Fitting a nanobody to a strand and helix of acylphosphatase

A protein surface made of a strand beside a helix poses a mixed chemical problem. Its backbone groups need hydrogen-bond partners, its hydrocarbon side chains are best kept from water, and its charges are costly to bury. The target here, an acylphosphatase from Ignavibacteriales, presented all three to a nanobody. Every structure and outcome described below came from computation, and none was checked by experiment.

Target sequence: MENGIKEGRIEIIIKGIVQGVGFRYYILRKANNLKLNGFVRNLDNGDVQIVAEGEKYLLDELINYAKVGPISSSIKSCSVVLSEFKNEFKNFEVRF

Starting nanobody: QVQLQESGGGLVQAGDSLRLSCAASGRTSSINGMGWFRQAPGKEREFVAASGSVTYYADSVKGRFTISRNNAKNTVYLQMNSLKPEDTAVYYCVAGVRGDFSLDDIDDAVDYWGQGTQVTVSS

A model of the two together, with the target as the first chain:
């Protein structure tokens, strides 16, 4: 049975009180459990950026975690850009 | 049930901006997301942007188009900057009343389509 529908790539930008609240490590754990590859980092403007690749179904689950965030966060908005899978990443990491 | 009326289309030059608007009427309390698709001549309809619990963009418009929504007015907007001839299309406003938008089935979340507004970008 074909397990994956199609692979994809997303960039998520999260605005709000999202830095200094454990957001990046919250995402790292979720992405690893989903076996997604990519990275999460803080942006200079106070946003969090997530880039992830994998099966679209699992990317949707990551988006659902990202729009909730960890308990200490307050999310003002969550936006997603959809693009083609590039197989750019071998793991998921926190970037600085 | 739900009617969608687009406005703001037109003929512009490459590099120009346009702002599309779409007002929903009828049974609008059931709308949980609004967005935009487009169809260029001889092409299939393609996703542009959607505003639901999460805001989505197609990669082809990243950084140039911005979707925003006024839920109190049941109105969605598409600010289109740095327009290219490749953006020439009929732009359709869409609305969903079932489920949230998702990557896997954005099309399936669409229940209502507007009549479309023409955007033509000349070089």
């Amino acid at each position: 049975m074909e397990n994956g529908i199609k692979e994809g790539r997303i960039e998520i930008i999260i605005k709000g009180i999202v830095q200094g609240v454990g957001f990046r490590y919250y995402i790292l754990r979720k992405a690893n459990n989903l076996k997604l590859n990519g990275f999460v980092r803080n942006l200079d403007n106070g946003d969090v950026q997530i880039v992830a690749e994998g099966e679209k179904y699992l990317l949707d689950e990551l988006i659902n975690y990202a729009k909730v965030g960890p308990i200490s966060s307050s999310i003002k908005s969550c936006s997603v850009v959809l693009s083609e899978f590039k197989n750019e990443f071998k793991n998921f990491e926190v970037r600085f | 049930q739900v009617q969608l009326q687009e406005s703001g289309g037109g003929l512009v030059q490459a590099g120009d901006s346009l702002r599309l608007s779409c007002a929903a009427s009828g049974r609008t309390s059931s709308i949980n997301g609004m967005g935009w698709f487009r169809q260029a001549p001889g092409k299939e309809r393609e996703f542009v942007a959607a505003s639901g619990s999460v805001t989505y963009y197609a990669d082809s418009v990243k950084g140039r188009f911005t979707i925003s929504r006024n839920n109190a007015k049941n109105t969605v907007y598409l600010q289109m900057n740095s327009l290219k001839p490749e953006d020439t299309a009929v732009y359709y406003c869409v609305a969903g009343v079932r489920g949230d938008f998702s990557l896997d089935d954005i099309d399936d979340a669409v229940d209502y389509w507007g009549q479309g507004t023409q955007v033509t970008v000349s070089s």

Residues are numbered sequentially along each chain, without an antibody numbering scheme. At the start, the binder's CDR2 lay along the target strand, with Thr55, Tyr57 and Asp59 making backbone hydrogen bonds along target Cys78, Val80 and Leu82. Binder Val54 and, in CDR3, Leu103 each packed against both strand and helix. Binder Ser53 and Asp100 met target Lys67, and framework Lys62 formed a salt bridge with target Glu11. Each round was compared with the working design, meaning the best one so far.

In round 1, L103R brought a steep decline in predicted affinity from the working design. Binder Leu103 had rested against target Ile10, Leu59, Asp60, Ile63 and Leu82, whereas the arginine variant could not be placed reliably. This largely hydrophobic patch probably could not repay the cost of stripping water from a charged group. The leucine stayed.

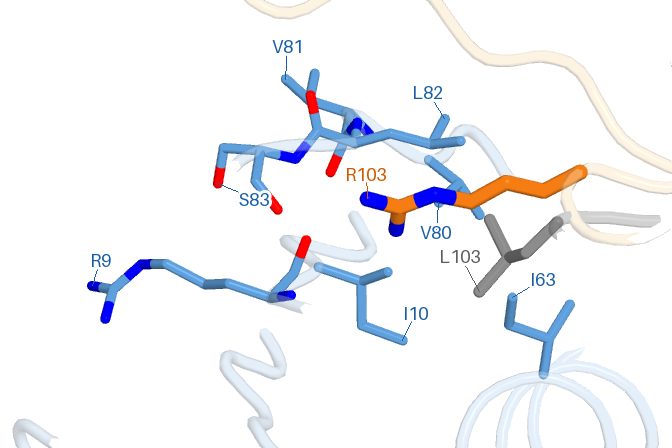
L103R laid onto the earlier pose near target Ile10, Ile63 and Leu82, with the old side chain gray, the new one orange and target residues blue. Only one of the repeated predictions is pictured each time, with dashes for its possible hydrogen bonds; some don't hold up in repeat predictions, and the text doesn't count them.

In round 2, the Y57R variant was predicted to perform worse against the target than the working design, and was dropped. Binder Arg57 kept the tyrosine's backbone hydrogen bonds to target Val80 and Leu82, so the contacts did not explain the loss. One possibility is that a charged side chain suited this stretch of paired strand less well.

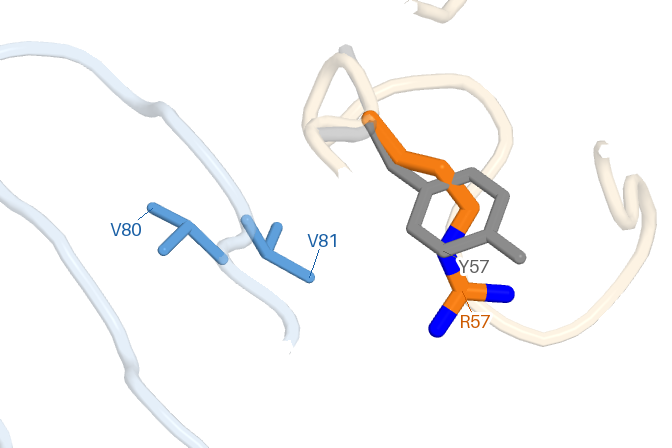
Y57R beside target Val80 and Val81.

Round 3 tried D104A: a better binder, by prediction. Binder Asp104 had made a backbone hydrogen bond to target Asp60. Alanine kept that bond and added packing against target Lys56 and Tyr57, although the salt bridge from binder Asp100 to target Lys67 was lost. The gain plausibly came from removing a negative charge near an acidic residue while fitting a small methyl group against the helix. D104A entered the working design.

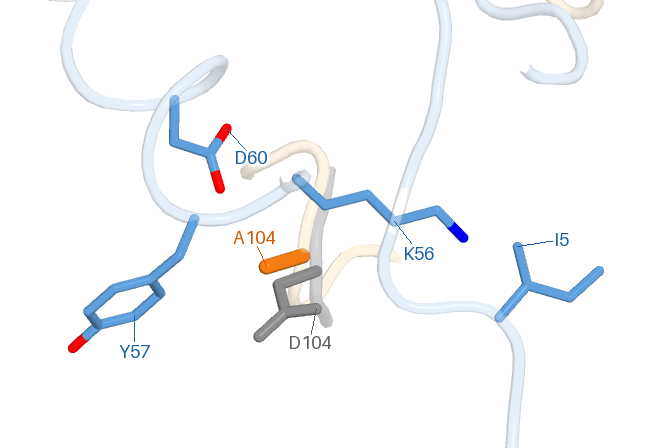
D104A with target Lys56, Tyr57 and Asp60.

In round 4, D108E produced no real departure from the working design in computed affinity. Neither acid at this CDR3 position held a lasting contact with the target, so the extra methylene had little to act on. The change was not kept.

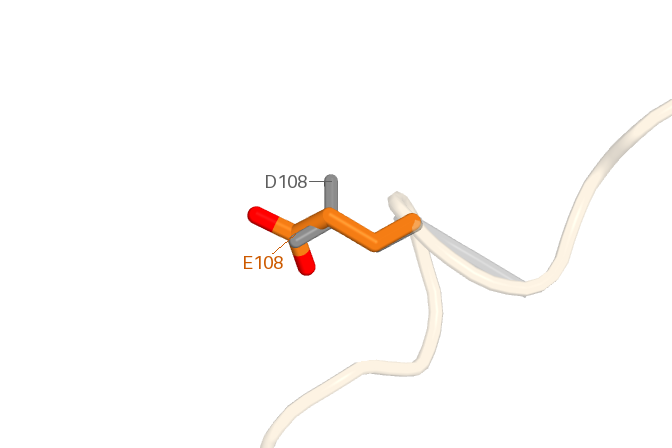
D108E, with no target residue near enough to be drawn.

In round 5, the Y57K + D59P + L103E variant performed far worse than the working design in the predictions and was discarded. Binder Lys57 preserved its strand pairing. Pro59, which has no amide hydrogen, still touched target Leu82 and Ser83 but lost the backbone bond to Leu82. Binder Glu103 traded contact with target Leu59 for Ile10, bringing a carboxylate among hydrophobic groups and near target Asp60. Both the broken bond and the new charges could have hurt, but their shares could not be separated.

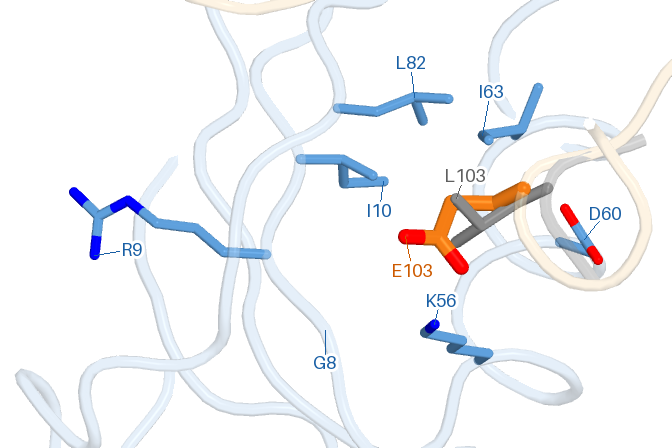
L103E among target Ile10, Lys56, Asp60, Ile63 and Leu82.

Round 6 tried Y56E + Y57I + A104V: a much worse binder as modelled, with no dependable placement on the target. Binder Tyr56 had covered target Val80 and Leu82, a job for which glutamate seems poorly suited. Valine may also have crowded the helix where binder Ala104 had fitted, while isoleucine altered a strand-pairing position. No single change could be blamed, and none was retained.

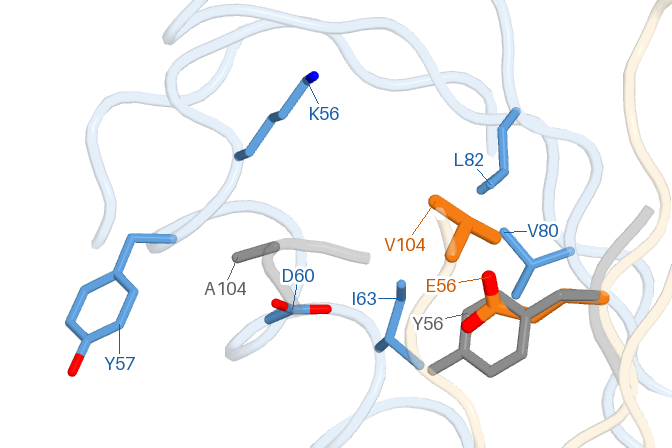
A104V and Y56E laid onto the earlier pose near target Lys56, Tyr57, Asp60, Val80 and Leu82.

In round 7, A58T + V97K + R98P left predicted affinity about level with the working design. Binder residue 58 only grazed target Val81 and Leu82, whether alanine or threonine, and binder positions 97 and 98 made no persistent contact before or after. That probably explained why such sharp chemical changes mattered little. They were set aside.

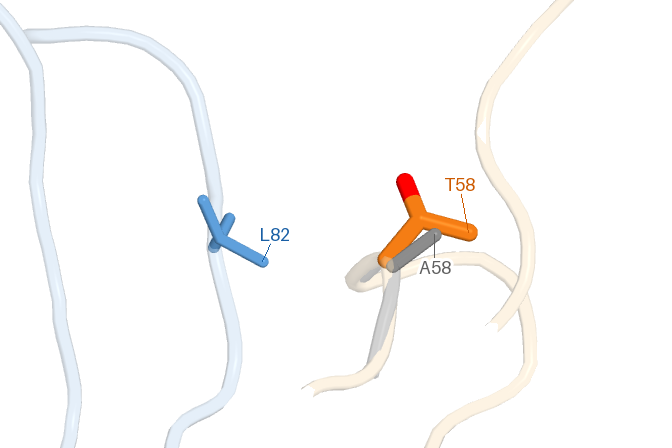
A58T next to target Leu82.

In round 8, the A58T + G96W + D100G variant was computed to perform on par with the working design, which stayed as it was. Binder Thr58 remained at the fringe, and Trp96 found no stable contact despite its size. Gly100 gave up the aspartate's faint contact with target Lys67. Since that salt bridge had already gone in round 3, there was presumably little to lose.

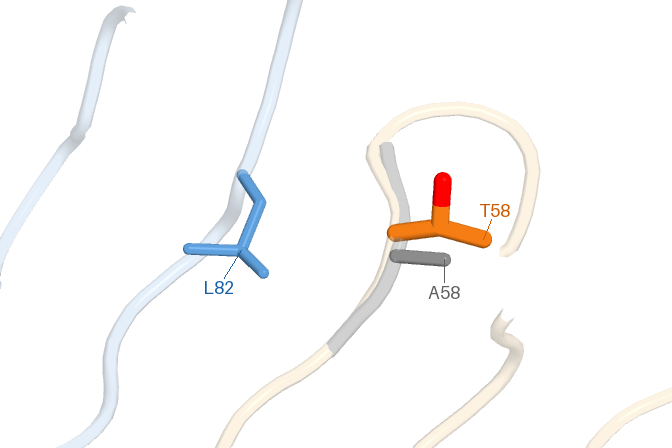
A58T and the nearby target Leu82.

Round 9 tried D107E: no appreciable change in predicted binding. This swap conserved the charge at a CDR3 position where neither side chain engaged the target consistently. The binder kept Asp107.

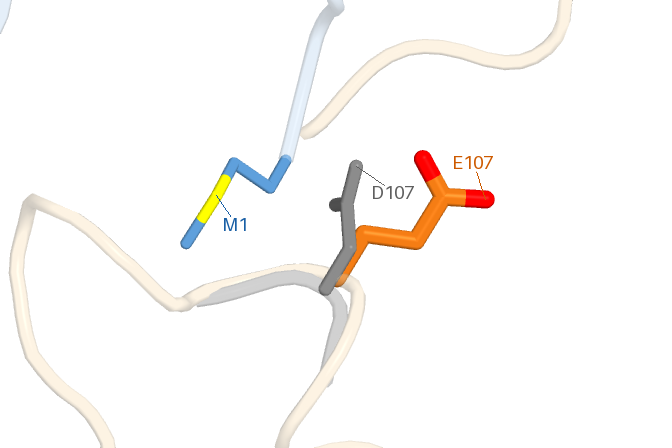
D107E with target Met1.

In round 10, Y57F + A58I + S102H gave a modelled affinity close to that of the working design and was not adopted. Binder Phe57 maintained the backbone pairing, suggesting that the tyrosine hydroxyl was dispensable, while Ile58 and His102 only skimmed the target, like the residues they replaced. Elsewhere, binder Asp100 regained its salt bridge to target Lys67, and binder Tyr56 lost contact with target Leu82.

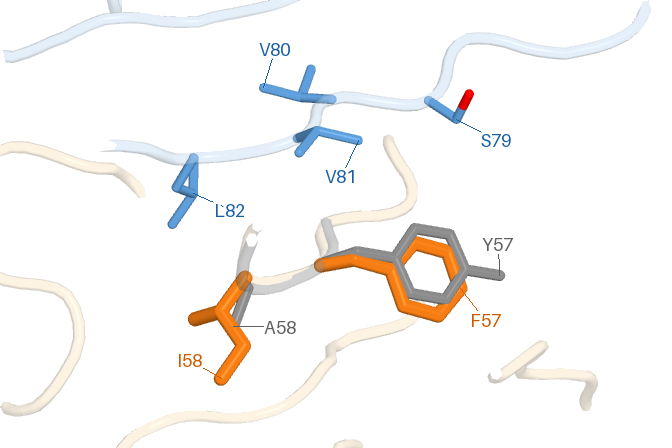
Y57F and A58I along target Ser79 to Leu82.

In round 11, the Y56I variant was predicted to fare worse than the working design. The ring of binder Tyr56 had lain against target Val80 and Leu82, but isoleucine scarcely reached Val80. Binder Val54 also lost that target valine, although binder Leu103 gained packing against target Asp60 and Ile63. Hydrophobic character alone apparently could not replace the reach and flat shape of tyrosine, which was retained.

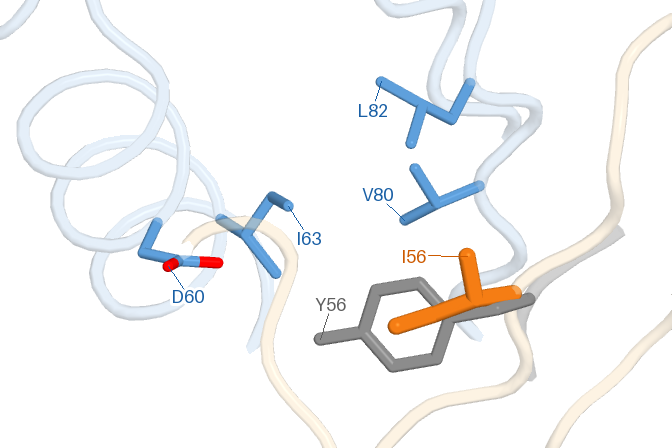
Y56I near target Ile63, Val80 and Leu82.

Round 12 tried T55G + D59G + S102D: a far poorer binder by computation. The glycines kept their backbone hydrogen bonds but lost the packing against target Ser79 and Ser83, and may have made the strand floppier. Binder Asp102 pressed a negative charge against target Asp60, which serine had only brushed. Binder Val54 and Tyr56 also shed some packing, while binder Tyr57 gained contact with target Val81. Repulsion and a looser strand were both plausible causes, and the set was rejected.

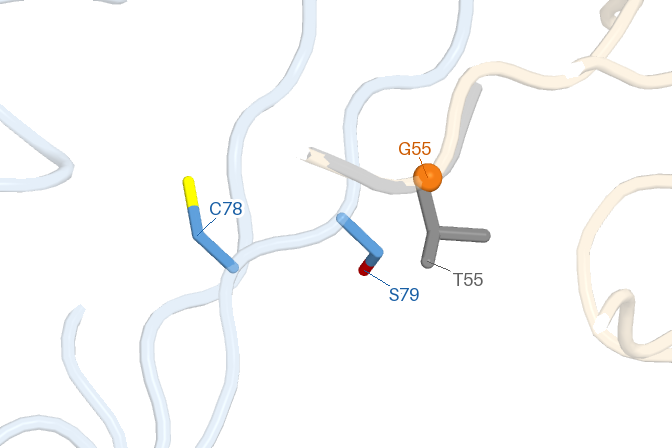
T55G beside target Cys78 and Ser79.

In round 13, G33A + A58T + G99A showed essentially no departure from the working design in predicted affinity. Binder positions 33, in CDR1, and 99, in CDR3, lacked sustained target contact with or without the added methyl groups, and Thr58 was again peripheral. The working design was unchanged.

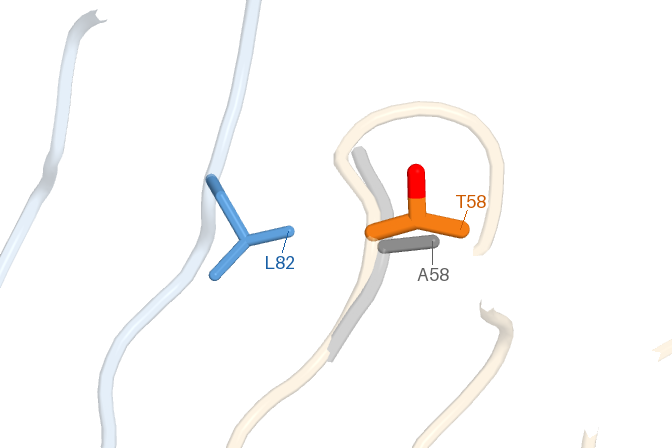
A58T shown with target Leu82.

In round 14, the A58T + G99A + F101I variant was predicted to perform better than the working design. Binder Phe101 had made no regular contact, whereas Ile101 lightly touched target Asp60 and Leu82. Thr58 stayed marginal and Ala99 stayed off the interface. Around them, binder Asp100 recovered its salt bridge to target Lys67, while binder Ser102 gained a hydrogen bond to target Asp60 and binder Leu103 packed against that same residue. In exchange, binder Tyr56 lost target Leu82, and binder Ala104 lost its backbone bond to target Asp60.

The contrast with round 13 hinted that isoleucine helped CDR3 settle differently, but F101I was never tried alone, so the gain belonged to the combination. All three changes joined the working design.

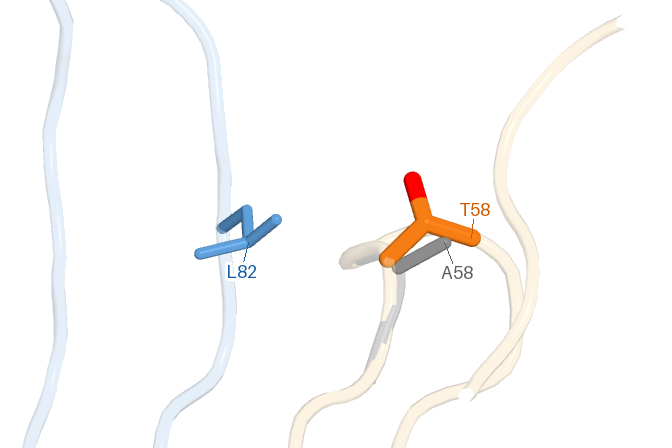
A58T alongside target Leu82.

Round 15 tried Y57P: a far worse binder in the prediction, with no trustworthy bound arrangement. Binder Tyr57 had paired through its backbone with target Val80 and Leu82. Proline cannot donate a backbone hydrogen bond and fits poorly within a regular strand, so it probably disrupted that pairing. The tyrosine remained.

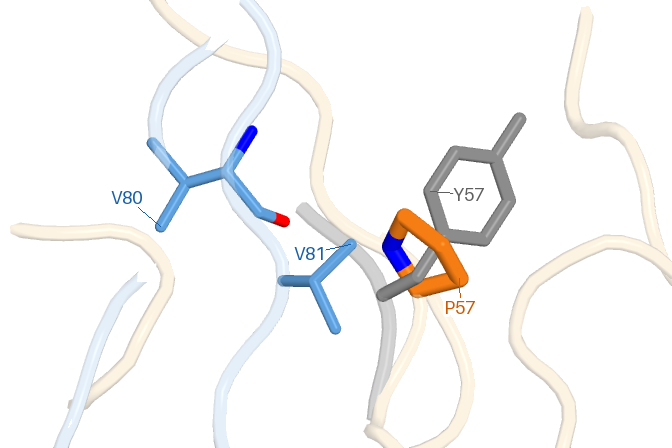
Y57P laid onto the earlier pose beside target Val80 and Val81.

In round 16, T55I + Y57L + S102Y caused a decline in computed affinity from the working design and was not kept. Binder Ile55 and Leu57 preserved the contacts of the residues they replaced. Binder Tyr102 packed against target Asp60 in place of the serine's hydrogen bond, and binder Val54 lost contact with target Val80. Those losses may have outweighed the restored backbone bond from binder Ala104 to target Asp60, though no change was isolated.

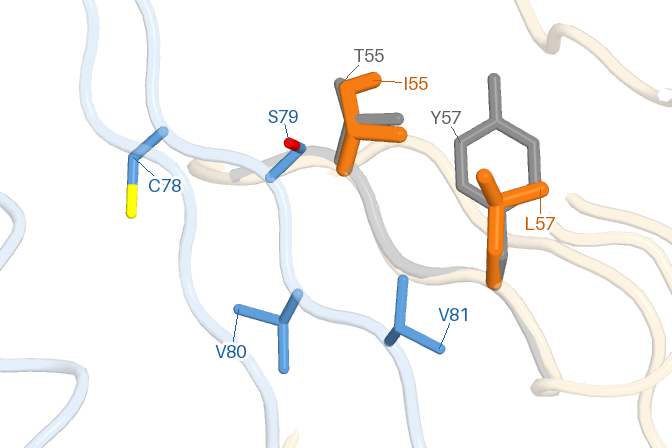
T55I and Y57L along target Cys78 to Val81.

In round 17, the S53Q + Y57M + T58M variant performed on par with the working design as modelled. Binder Gln53 replaced a hydrogen bond to target Lys67 with packing, and binder Met57 kept the strand pairing. Binder Met58 and Tyr56 gained contact with target Leu82 as framework Phe47 lost it. Binder Asp59 also reached target Val81, and binder Ala104 bonded again to target Asp60. These exchanges appeared to balance, and the changes were not carried forward.

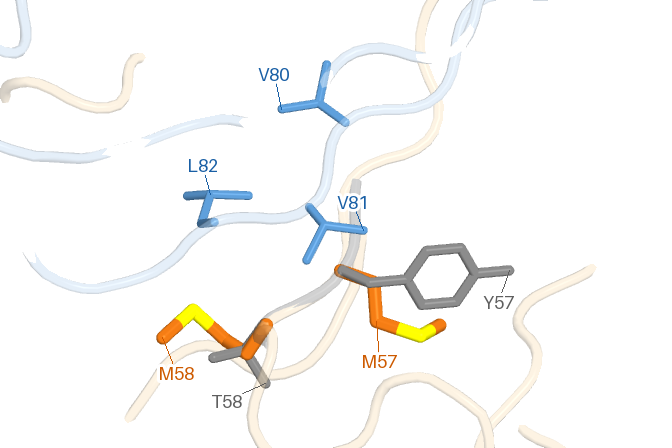
Y57M and T58M by target Val80, Val81 and Leu82.

Round 18 tried V54G + L103P + D111I: a much weaker predicted binder, for which no convincing complex emerged. Glycine removed the side chain with which binder Val54 had met target Ile63, Lys67, Cys78 and Val80. Proline replaced the extensively packed binder Leu103, whose backbone had also bonded to target Asp60. Either seemed a likelier cause than the change at binder Asp111, which lay outside the interface, but the effects were not separable. All were discarded.

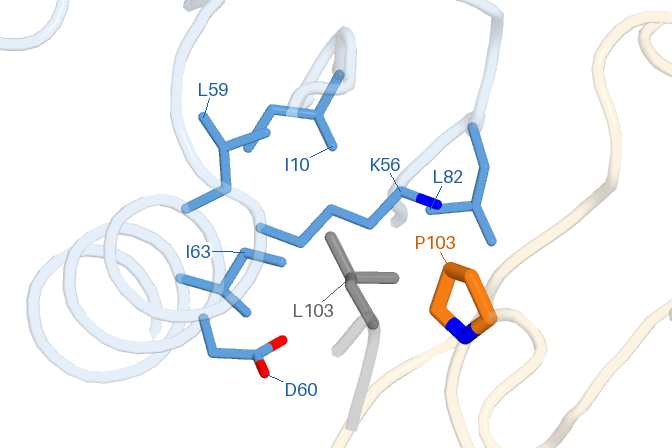
L103P laid onto the earlier pose among target Ile10, Leu59, Asp60, Ile63 and Leu82.

In round 19, Y56W + I101R + S102A brought a large fall in predicted affinity from the working design, and the binder's position became uncertain. Tryptophan may have been too bulky where binder Tyr56 had met target Val80. Binder Arg101 introduced a charge where isoleucine had grazed target Asp60 and Leu82, and Ala102 lacked the serine hydroxyl available for bonding to Asp60. The cause remained unresolved, and none of the changes was kept.

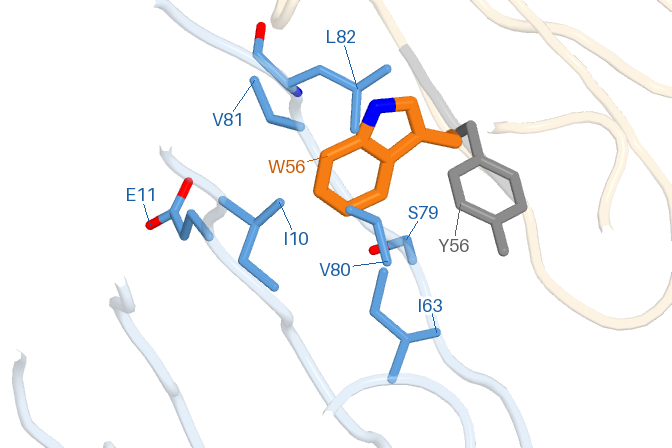
Y56W laid onto the earlier pose near target Ile10, Ile63, Val80 and Leu82.

The best design overall was the one from round 14, carrying A58T + G99A + F101I + D104A. It was predicted to bind far better than the starting nanobody, with a confidently modelled interface.

Final nanobody: QVQLQESGGGLVQAGDSLRLSCAASGRTSSINGMGWFRQAPGKEREFVAASGSVTYYTDSVKGRFTISRNNAKNTVYLQMNSLKPEDTAVYYCVAGVRADISLADIDDAVDYWGQGTQVTVSS

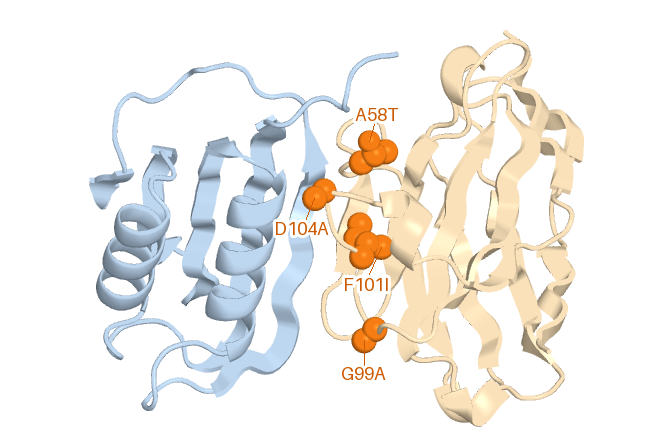
The whole final complex, with the target pale blue, the binder pale orange and side chains that differ from the start as orange spheres.

For this target, the predictions favored a CDR2 whose backbone at positions 55, 57 and 59 paired with the target strand from Cys78 to Leu82. Binder position 57 accepted tyrosine and, in combinations, phenylalanine or methionine, but did worse with arginine and far worse with proline. The favored packing came from a compact hydrophobic valine at binder position 54, a tyrosine ring at 56 and a leucine at 103 between the target's strand and helix. Near target Asp60, the predictions preferred small, uncharged binder residues, serine at 102 and alanine at 104, in a loop that also carried Ala99 and Ile101. Binder Lys62 and Asp100 supplied opposite charges for target Glu11 and Lys67, although their separate worth was not established.

The predictions argued against a charge at binder position 103, acids beside target Asp60, and proline in the paired strand. Less certainly, because these came only in combinations, they also argued against cutting that strand's contacting side chains back to glycine. Changes confined to positions with little or no target contact usually left predicted binding where it was.